Engineer: The target is a DUF2283 domain-containing protein from Streptomyces: MPQYVVTYDTGESQRIDAARVDYGPEDCVFTFYGEDGKGVAWVSISETRSVVLASALNSARATQVIR

The starting nanobody, numbered sequentially along its chain, is: QVQLQESGGGLVQAGGSLRLSCAASGGTISNYAMAWFRQAPGKAREFAAGIVGRGGITDYEDSVKGRFTISRDNAKNTMYLQMNSLKPEDTAVYYCAAVRLGRMINLRSEDSYNYWGKGTQVTVSS

Folding the sequences together gives this model.
Amino acid sequence: MPQYVVTYDTGESQRIDAARVDYGPEDCVFTFYGEDGKGVAWVSISETRSVVLASALNSARATQVIR
Amino acid sequence: QVQLQESGGGLVQAGGSLRLSCAASGGTISNYAMAWFRQAPGKAREFAAGIVGRGGITDYEDSVKGRFTISRDNAKNTMYLQMNSLKPEDTAVYYCAAVRLGRMINLRSEDSYNYWGKGTQVTVSS
């Protein structure tokens, strides 16, 4: 299962294992889903600087979710 | 600080319906993740349903999915739980819970929530 790194506007980061992440701008929420399709975590878009795959950071290449 | 008050509990026959309300004061609920938990006699408190986001992204425990509907009325600052097709095993004290959405949370975990109501009893007779 992929791992994501969530970086907050404070600069602090948290990691989460999830199959995918959904960008919900109408709700102002990122939703992380497990392999069973159930939600496993929710985080505010407005207080989040970036959401990237951990593998992208390790390869010296990052994909950021920019609001 | 947010204060939460549940209402709408009572005695109902199996197959019946109830709607629970959770009125919030001291904070705007659209900025909060909120949930209903329930505790049957002699059992641990368990997640039933959660709601987050302005449009209302929802999550349900499998045993209530399709029968219970969580919703919010942001203008009334109130969360609801519509419970249909009630079964005796739904008998429990139902609690509403809330936390300001910011950092990552798990809607299903009791430890995510900072604010709790006192609970309302739901009893489903066979």

Analyst: All structures here are modelled, so every effect on binding is a prediction rather than a measurement.

Engineer: What happens with R54K in the binder's CDR2 and M104I in CDR3?

Analyst: The pair is predicted to impair binding severely. K54 keeps the backbone hydrogen bond to target D27, while I104 trades target A41 for Q14 and V43. Binder L101 loses V43, but such modest shifts don't explain the drop.

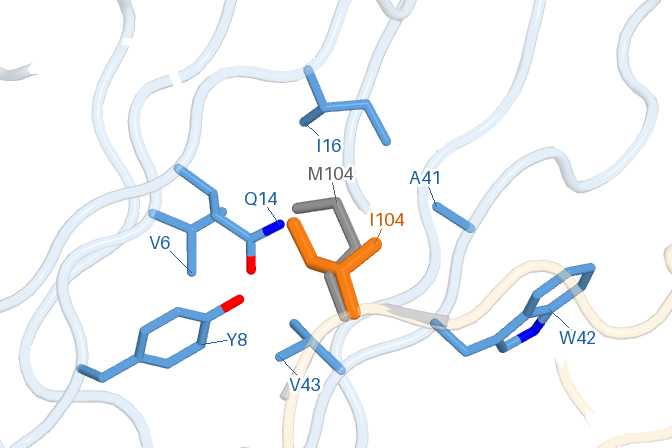
M104I near target Y8, Q14, I16 and V43, with the old side chain gray, the new one orange and target residues blue. Here and below, any dashes link polar atoms that lie close in one sampled model; the text counts only contacts that most of the models share.

Engineer: And R54Q with G102P in CDR3?

Analyst: The modelled interaction gets weaker. Position 54 loses its backbone bond to target D27, and G102's bond to target S44 passes to binder R103. Proline has no amide hydrogen to donate and may reshape the loop, as binder R100 and L101 also lose their contacts.

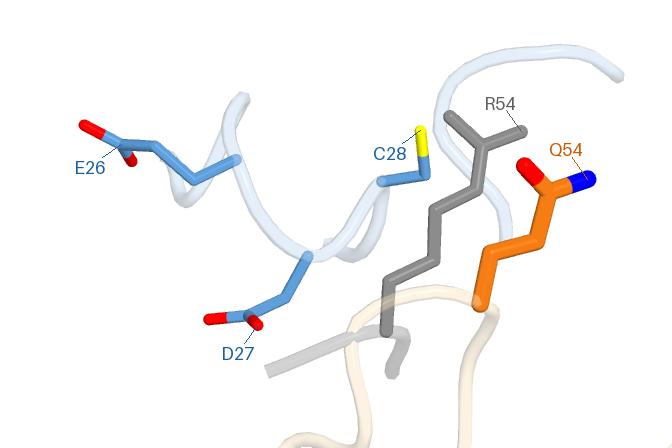
R54Q beside target E26, D27 and C28.

Engineer: How about R100K and L101I, both in CDR3?

Analyst: They are expected to reduce affinity sharply. R100's salt bridge to E47, in a target helix, disappears, perhaps because lysine has less reach. I101 still touches target S44 but gives up V43.

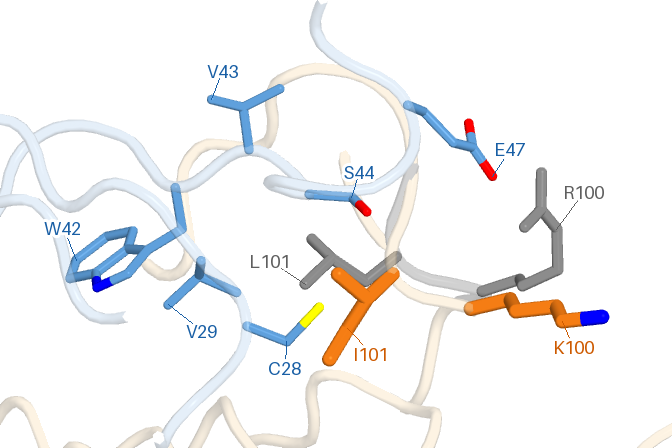
R100K and L101I near target V43, S44 and E47.

Engineer: What about G55E in CDR2 with L101M?

Analyst: That is predicted to be damaging. E55 keeps its backbone bond to target D27, but sets a negative charge against E26 and D27, which may be repulsive. M101 only grazes the target, where leucine rested on V43 and S44.

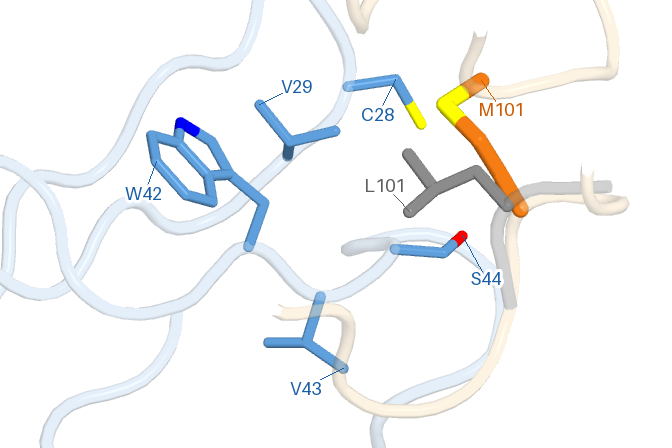
L101M near target V29, V43 and S44.

Engineer: Suppose we combine R100Y and M104E.

Analyst: The modelled interaction gets much weaker, with no reliable placement of the binder. Tyrosine cannot replace the salt bridge to target E47. Glutamate would put a charge where methionine lies against the target's nonpolar V6, I16 and A41, which is probably costly.

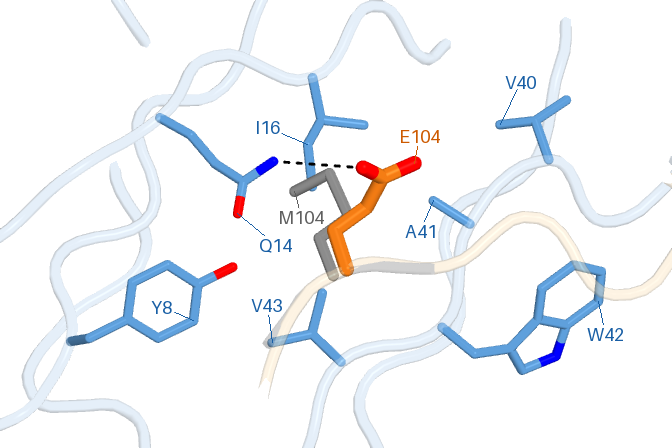
M104E near target Y8, I16 and A41.

Engineer: What do I57S in CDR2 and M104P do?

Analyst: They are predicted to impair binding heavily, leaving the pose uncertain. Serine offers less surface than I57 does to target D27 and V29, and proline may disrupt position 104's backbone hydrogen bond to target Y8.

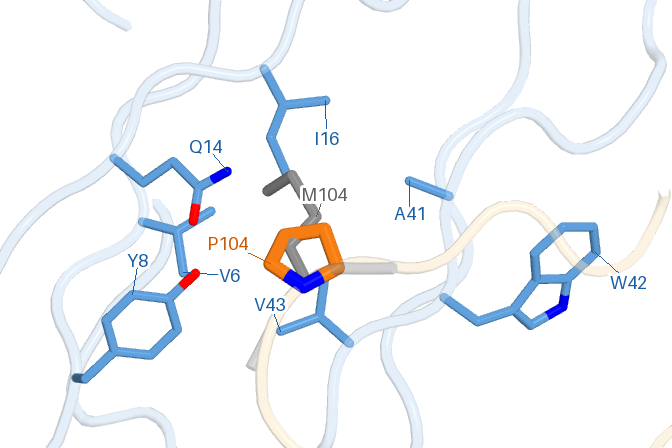
M104P near target V6, Y8 and I16.

Engineer: And M104A with N106D in CDR3?

Analyst: This mutant is predicted to be tolerated, about level with the parent, so it isn't kept. A104 sheds methionine's packing but retains the backbone bond to target Y8, while D106, like asparagine, only brushes V40 and W42. A large side chain at 104 seems dispensable here.

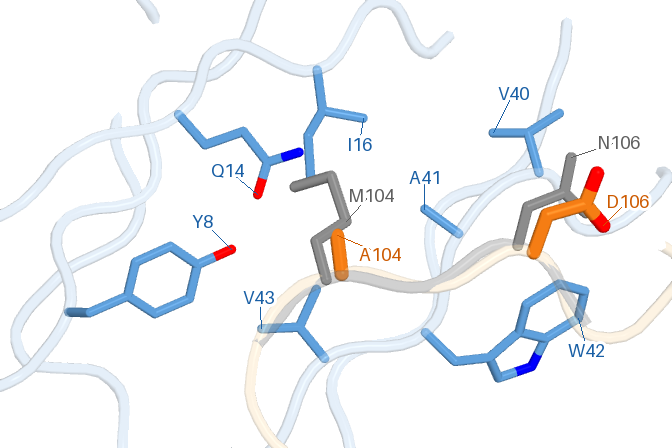
M104A and N106D near target Y8, I16, V40 and W42.

Engineer: How does M104Y fare alongside L107M in CDR3?

Analyst: It is expected to reduce affinity greatly, and no dependable complex emerges. Tyrosine would bring a hydroxyl toward the target's nonpolar I16 and A41, while methionine replaces a leucine resting on target W42. Either could be responsible.

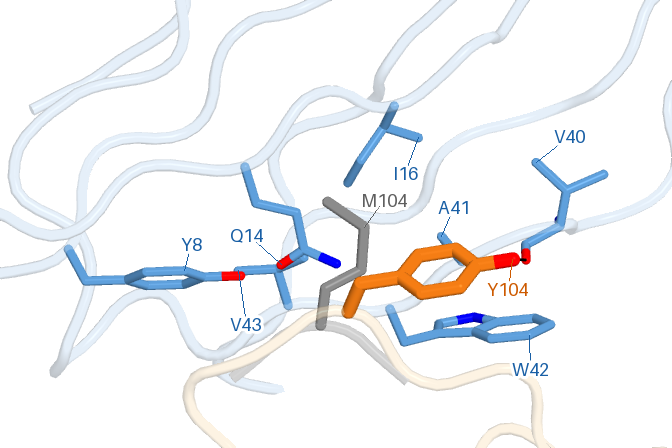
M104Y near target Y8, I16, A41 and W42.

Engineer: What about V52S and R54V in CDR2?

Analyst: The pair is predicted to be very damaging, with no settled binding mode. Serine removes a nonpolar partner for target W42, and branched valine might distort the backbone that bonds to target D27.

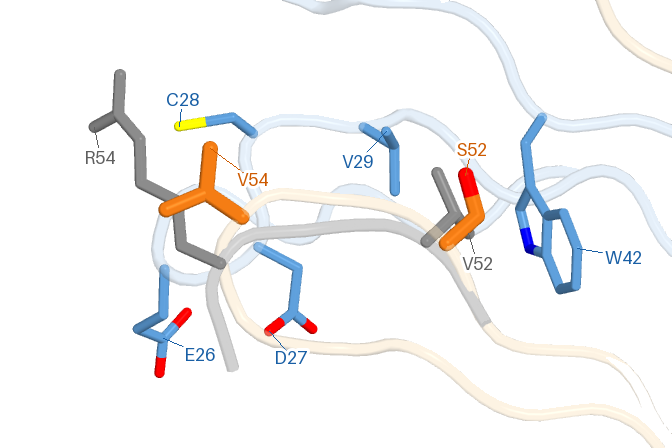
V52S and R54V near target D27, V29 and W42.

Engineer: And V52E with L107I?

Analyst: This is predicted to improve binding, and it becomes the parent. Where leucine touched just target W42, I107 lies along G39, V40, A41 and W42 and forms a backbone hydrogen bond with V40, apparently extending the pairing with that strand. E52 keeps W42 and adds V29, and binder A33 and I57 also reach W42. These gains may outweigh CDR2's lost hydrogen bonds to target D27, though neither substitution is tested alone.

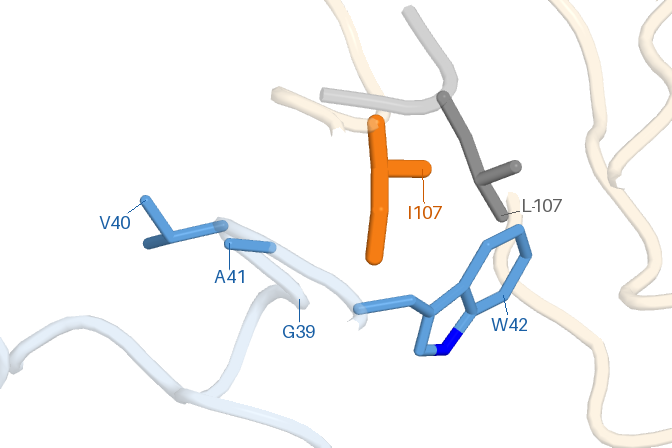
L107I beside target G39, V40, A41 and W42.

Engineer: On that parent, what do I51M and R54Q in CDR2 do?

Analyst: The modelled interaction gets weaker. Position 51 stays marginal, and Q54 touches target C28 as arginine does. Binder I57 slips off target W42, which may matter, as may losing a positive charge near the target's acidic loop.

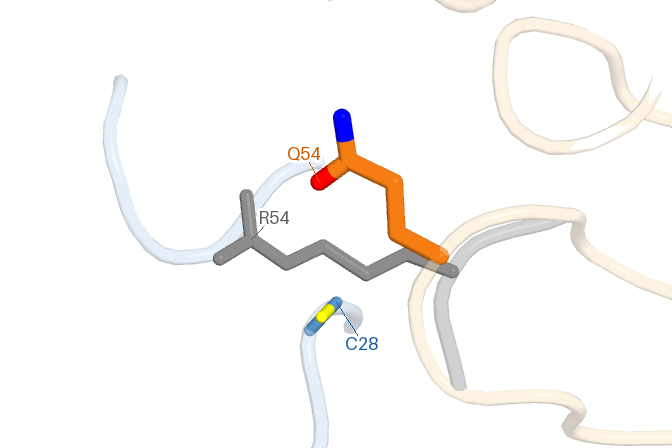
R54Q beside target C28.

Engineer: What about R103V and M104I in CDR3?

Analyst: They are expected to reduce affinity steeply, and the pose becomes unreliable. In the parent, R103 lies against target Y8, hydrogen bonds to T10 and forms a salt bridge with E12. Valine cannot supply those polar side-chain interactions, but M104I may share the blame.

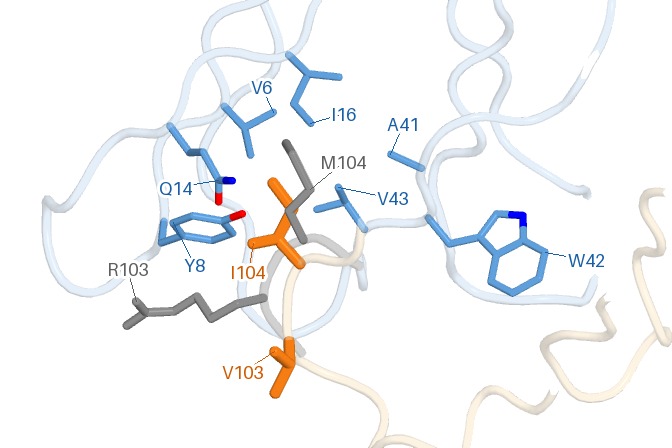
R103V and M104I, with target Y8, Q14, I16 and V43.

Engineer: And R103V with I107K?

Analyst: That is predicted to be highly damaging, with no convincing placement. Besides removing arginine's link to target E12, it puts a charge against the largely nonpolar target stretch from G39 to W42.

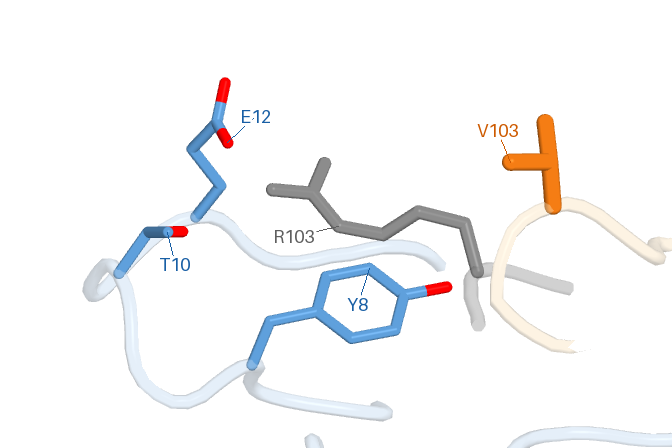
R103V near target Y8, T10 and E12, with the mutant laid onto the parent's pose.

Engineer: How do I57S and M104P behave on the current parent?

Analyst: Again the modelled interaction gets far weaker and the binder's position is unresolved. I57 now rests on target D27 and W42, so serine would probably leave a gap, and proline still threatens the backbone bond to target Y8.

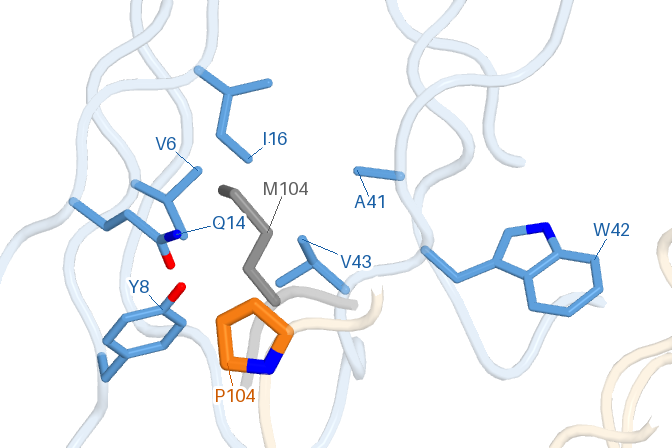
M104P near target Y8, Q14, I16 and V43.

Engineer: What happens with G50V and R54V in CDR2?

Analyst: They are predicted to impair binding drastically, without a trustworthy pose. G50 sits at the fringe of target W42, where valine might crowd the loop. V54 replaces the long, charged side chain lying against target C28.

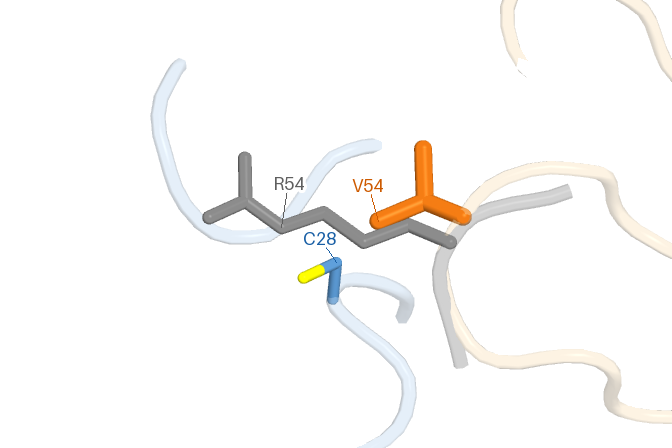
R54V beside target C28.

Engineer: And M104F with N106R?

Analyst: This mutant is expected to enhance affinity and is carried forward. F104 covers target Q14, I16, A41 and V43, though the V6 contact and the bond to Y8 go. Its ring plausibly suits this mostly nonpolar patch. Binder R103 takes over G102's backbone bond to target S44 and reaches E47. R106 hardly meets the target, but its contribution can't be separated.

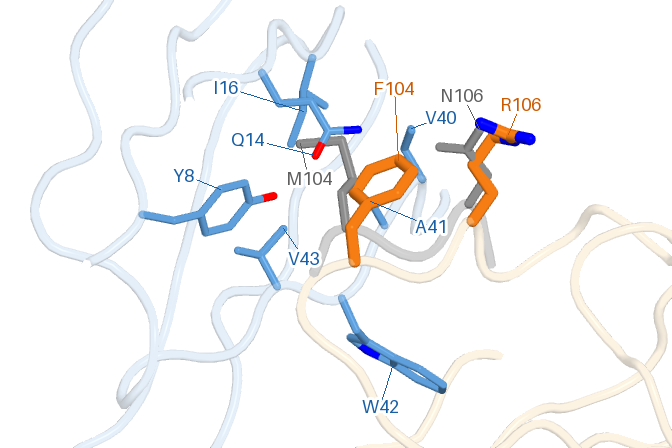
M104F and N106R near target Q14, I16, V40, A41 and V43.

Engineer: From there, what about F104Q and I107V?

Analyst: The modelled interaction gets much weaker, and no arrangement is well supported. Glutamine puts a polar group in place of the ring on target I16 and A41, and valine shortens the side chain lying along target G39 to W42. Both probably erode nonpolar packing.

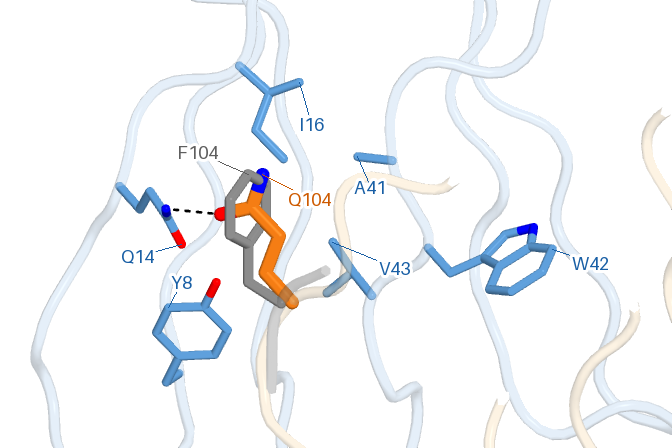
F104Q near target Q14, I16, A41 and V43.

Engineer: What do D59Y in CDR2 and L101N do?

Analyst: They are predicted to be advantageous, giving a new parent. Y59 keeps aspartate's hydrogen bond to the backbone of target G39 and adds packing against Y33, K38 and G39, which suits a ring with a polar tip. Position 101 has no lasting contact before or after, while binder R54 gains a salt bridge to target E47.

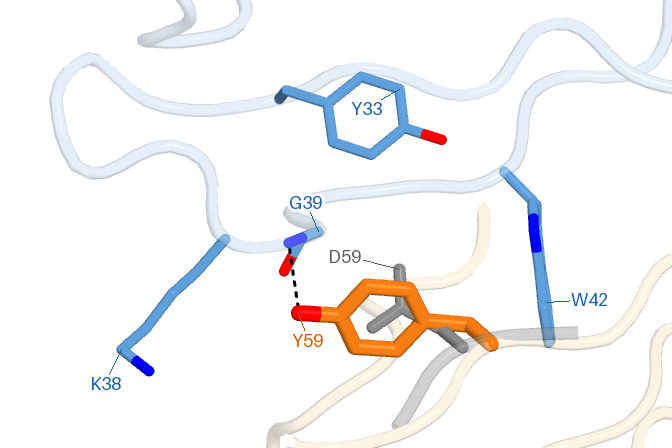
D59Y near target Y33, K38 and G39.

Engineer: And R54K with Y59L?

Analyst: Predicted binding is essentially unchanged, so the parent stays. K54 keeps target C28 but loses the E47 salt bridge. L59 gives up tyrosine's contacts and settles against target W42, which may compensate.

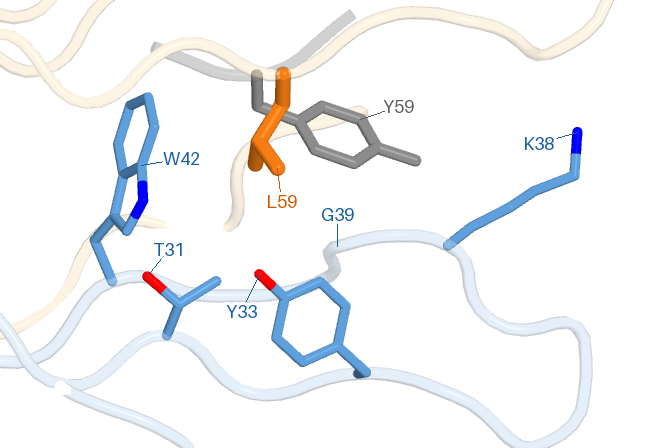
Y59L near target Y33, K38, G39 and W42.

Engineer: Which design comes out best overall?

Analyst: The one carrying V52E, D59Y, L101N, M104F, N106R and L107I, which has a confidently modelled interface and is predicted to bind far better than the start: QVQLQESGGGLVQAGGSLRLSCAASGGTISNYAMAWFRQAPGKAREFAAGIEGRGGITYYEDSVKGRFTISRDNAKNTMYLQMNSLKPEDTAVYYCAAVRNGRFIRIRSEDSYNYWGKGTQVTVSS

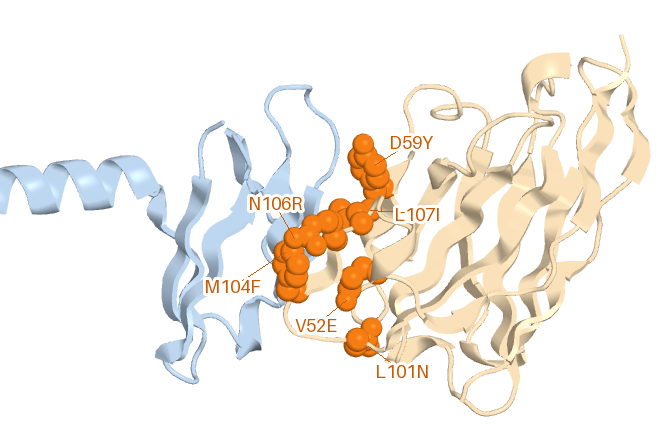
The final complex, with the target pale blue, the binder pale orange and side chains that differ from the start as orange spheres.

Engineer: So what does this target want from a binder?

Analyst: The predictions favor a CDR3 that pairs with the target strand from V40 to S44 through the backbones of binder R103, I105 and I107. They favor arginine at 103 for target Y8 and E12, phenylalanine at 104 for Q14, I16 and A41, and isoleucine at 107. Binder A33, E52, I57 and I107 surround target W42. Tyrosine at 59 fits target Y33, K38 and G39, and binder R54 and E61 provide salt bridges to E47 and K38, although leucine at 59 with lysine at 54 does about as well.

The predictions disfavor proline at 102 or 104, polar groups or isoleucine at 104, valine at 54 or 103, serine at 52 or 57, and lysine or valine at 107. Every substitution comes paired with another, so these individual preferences remain inferences.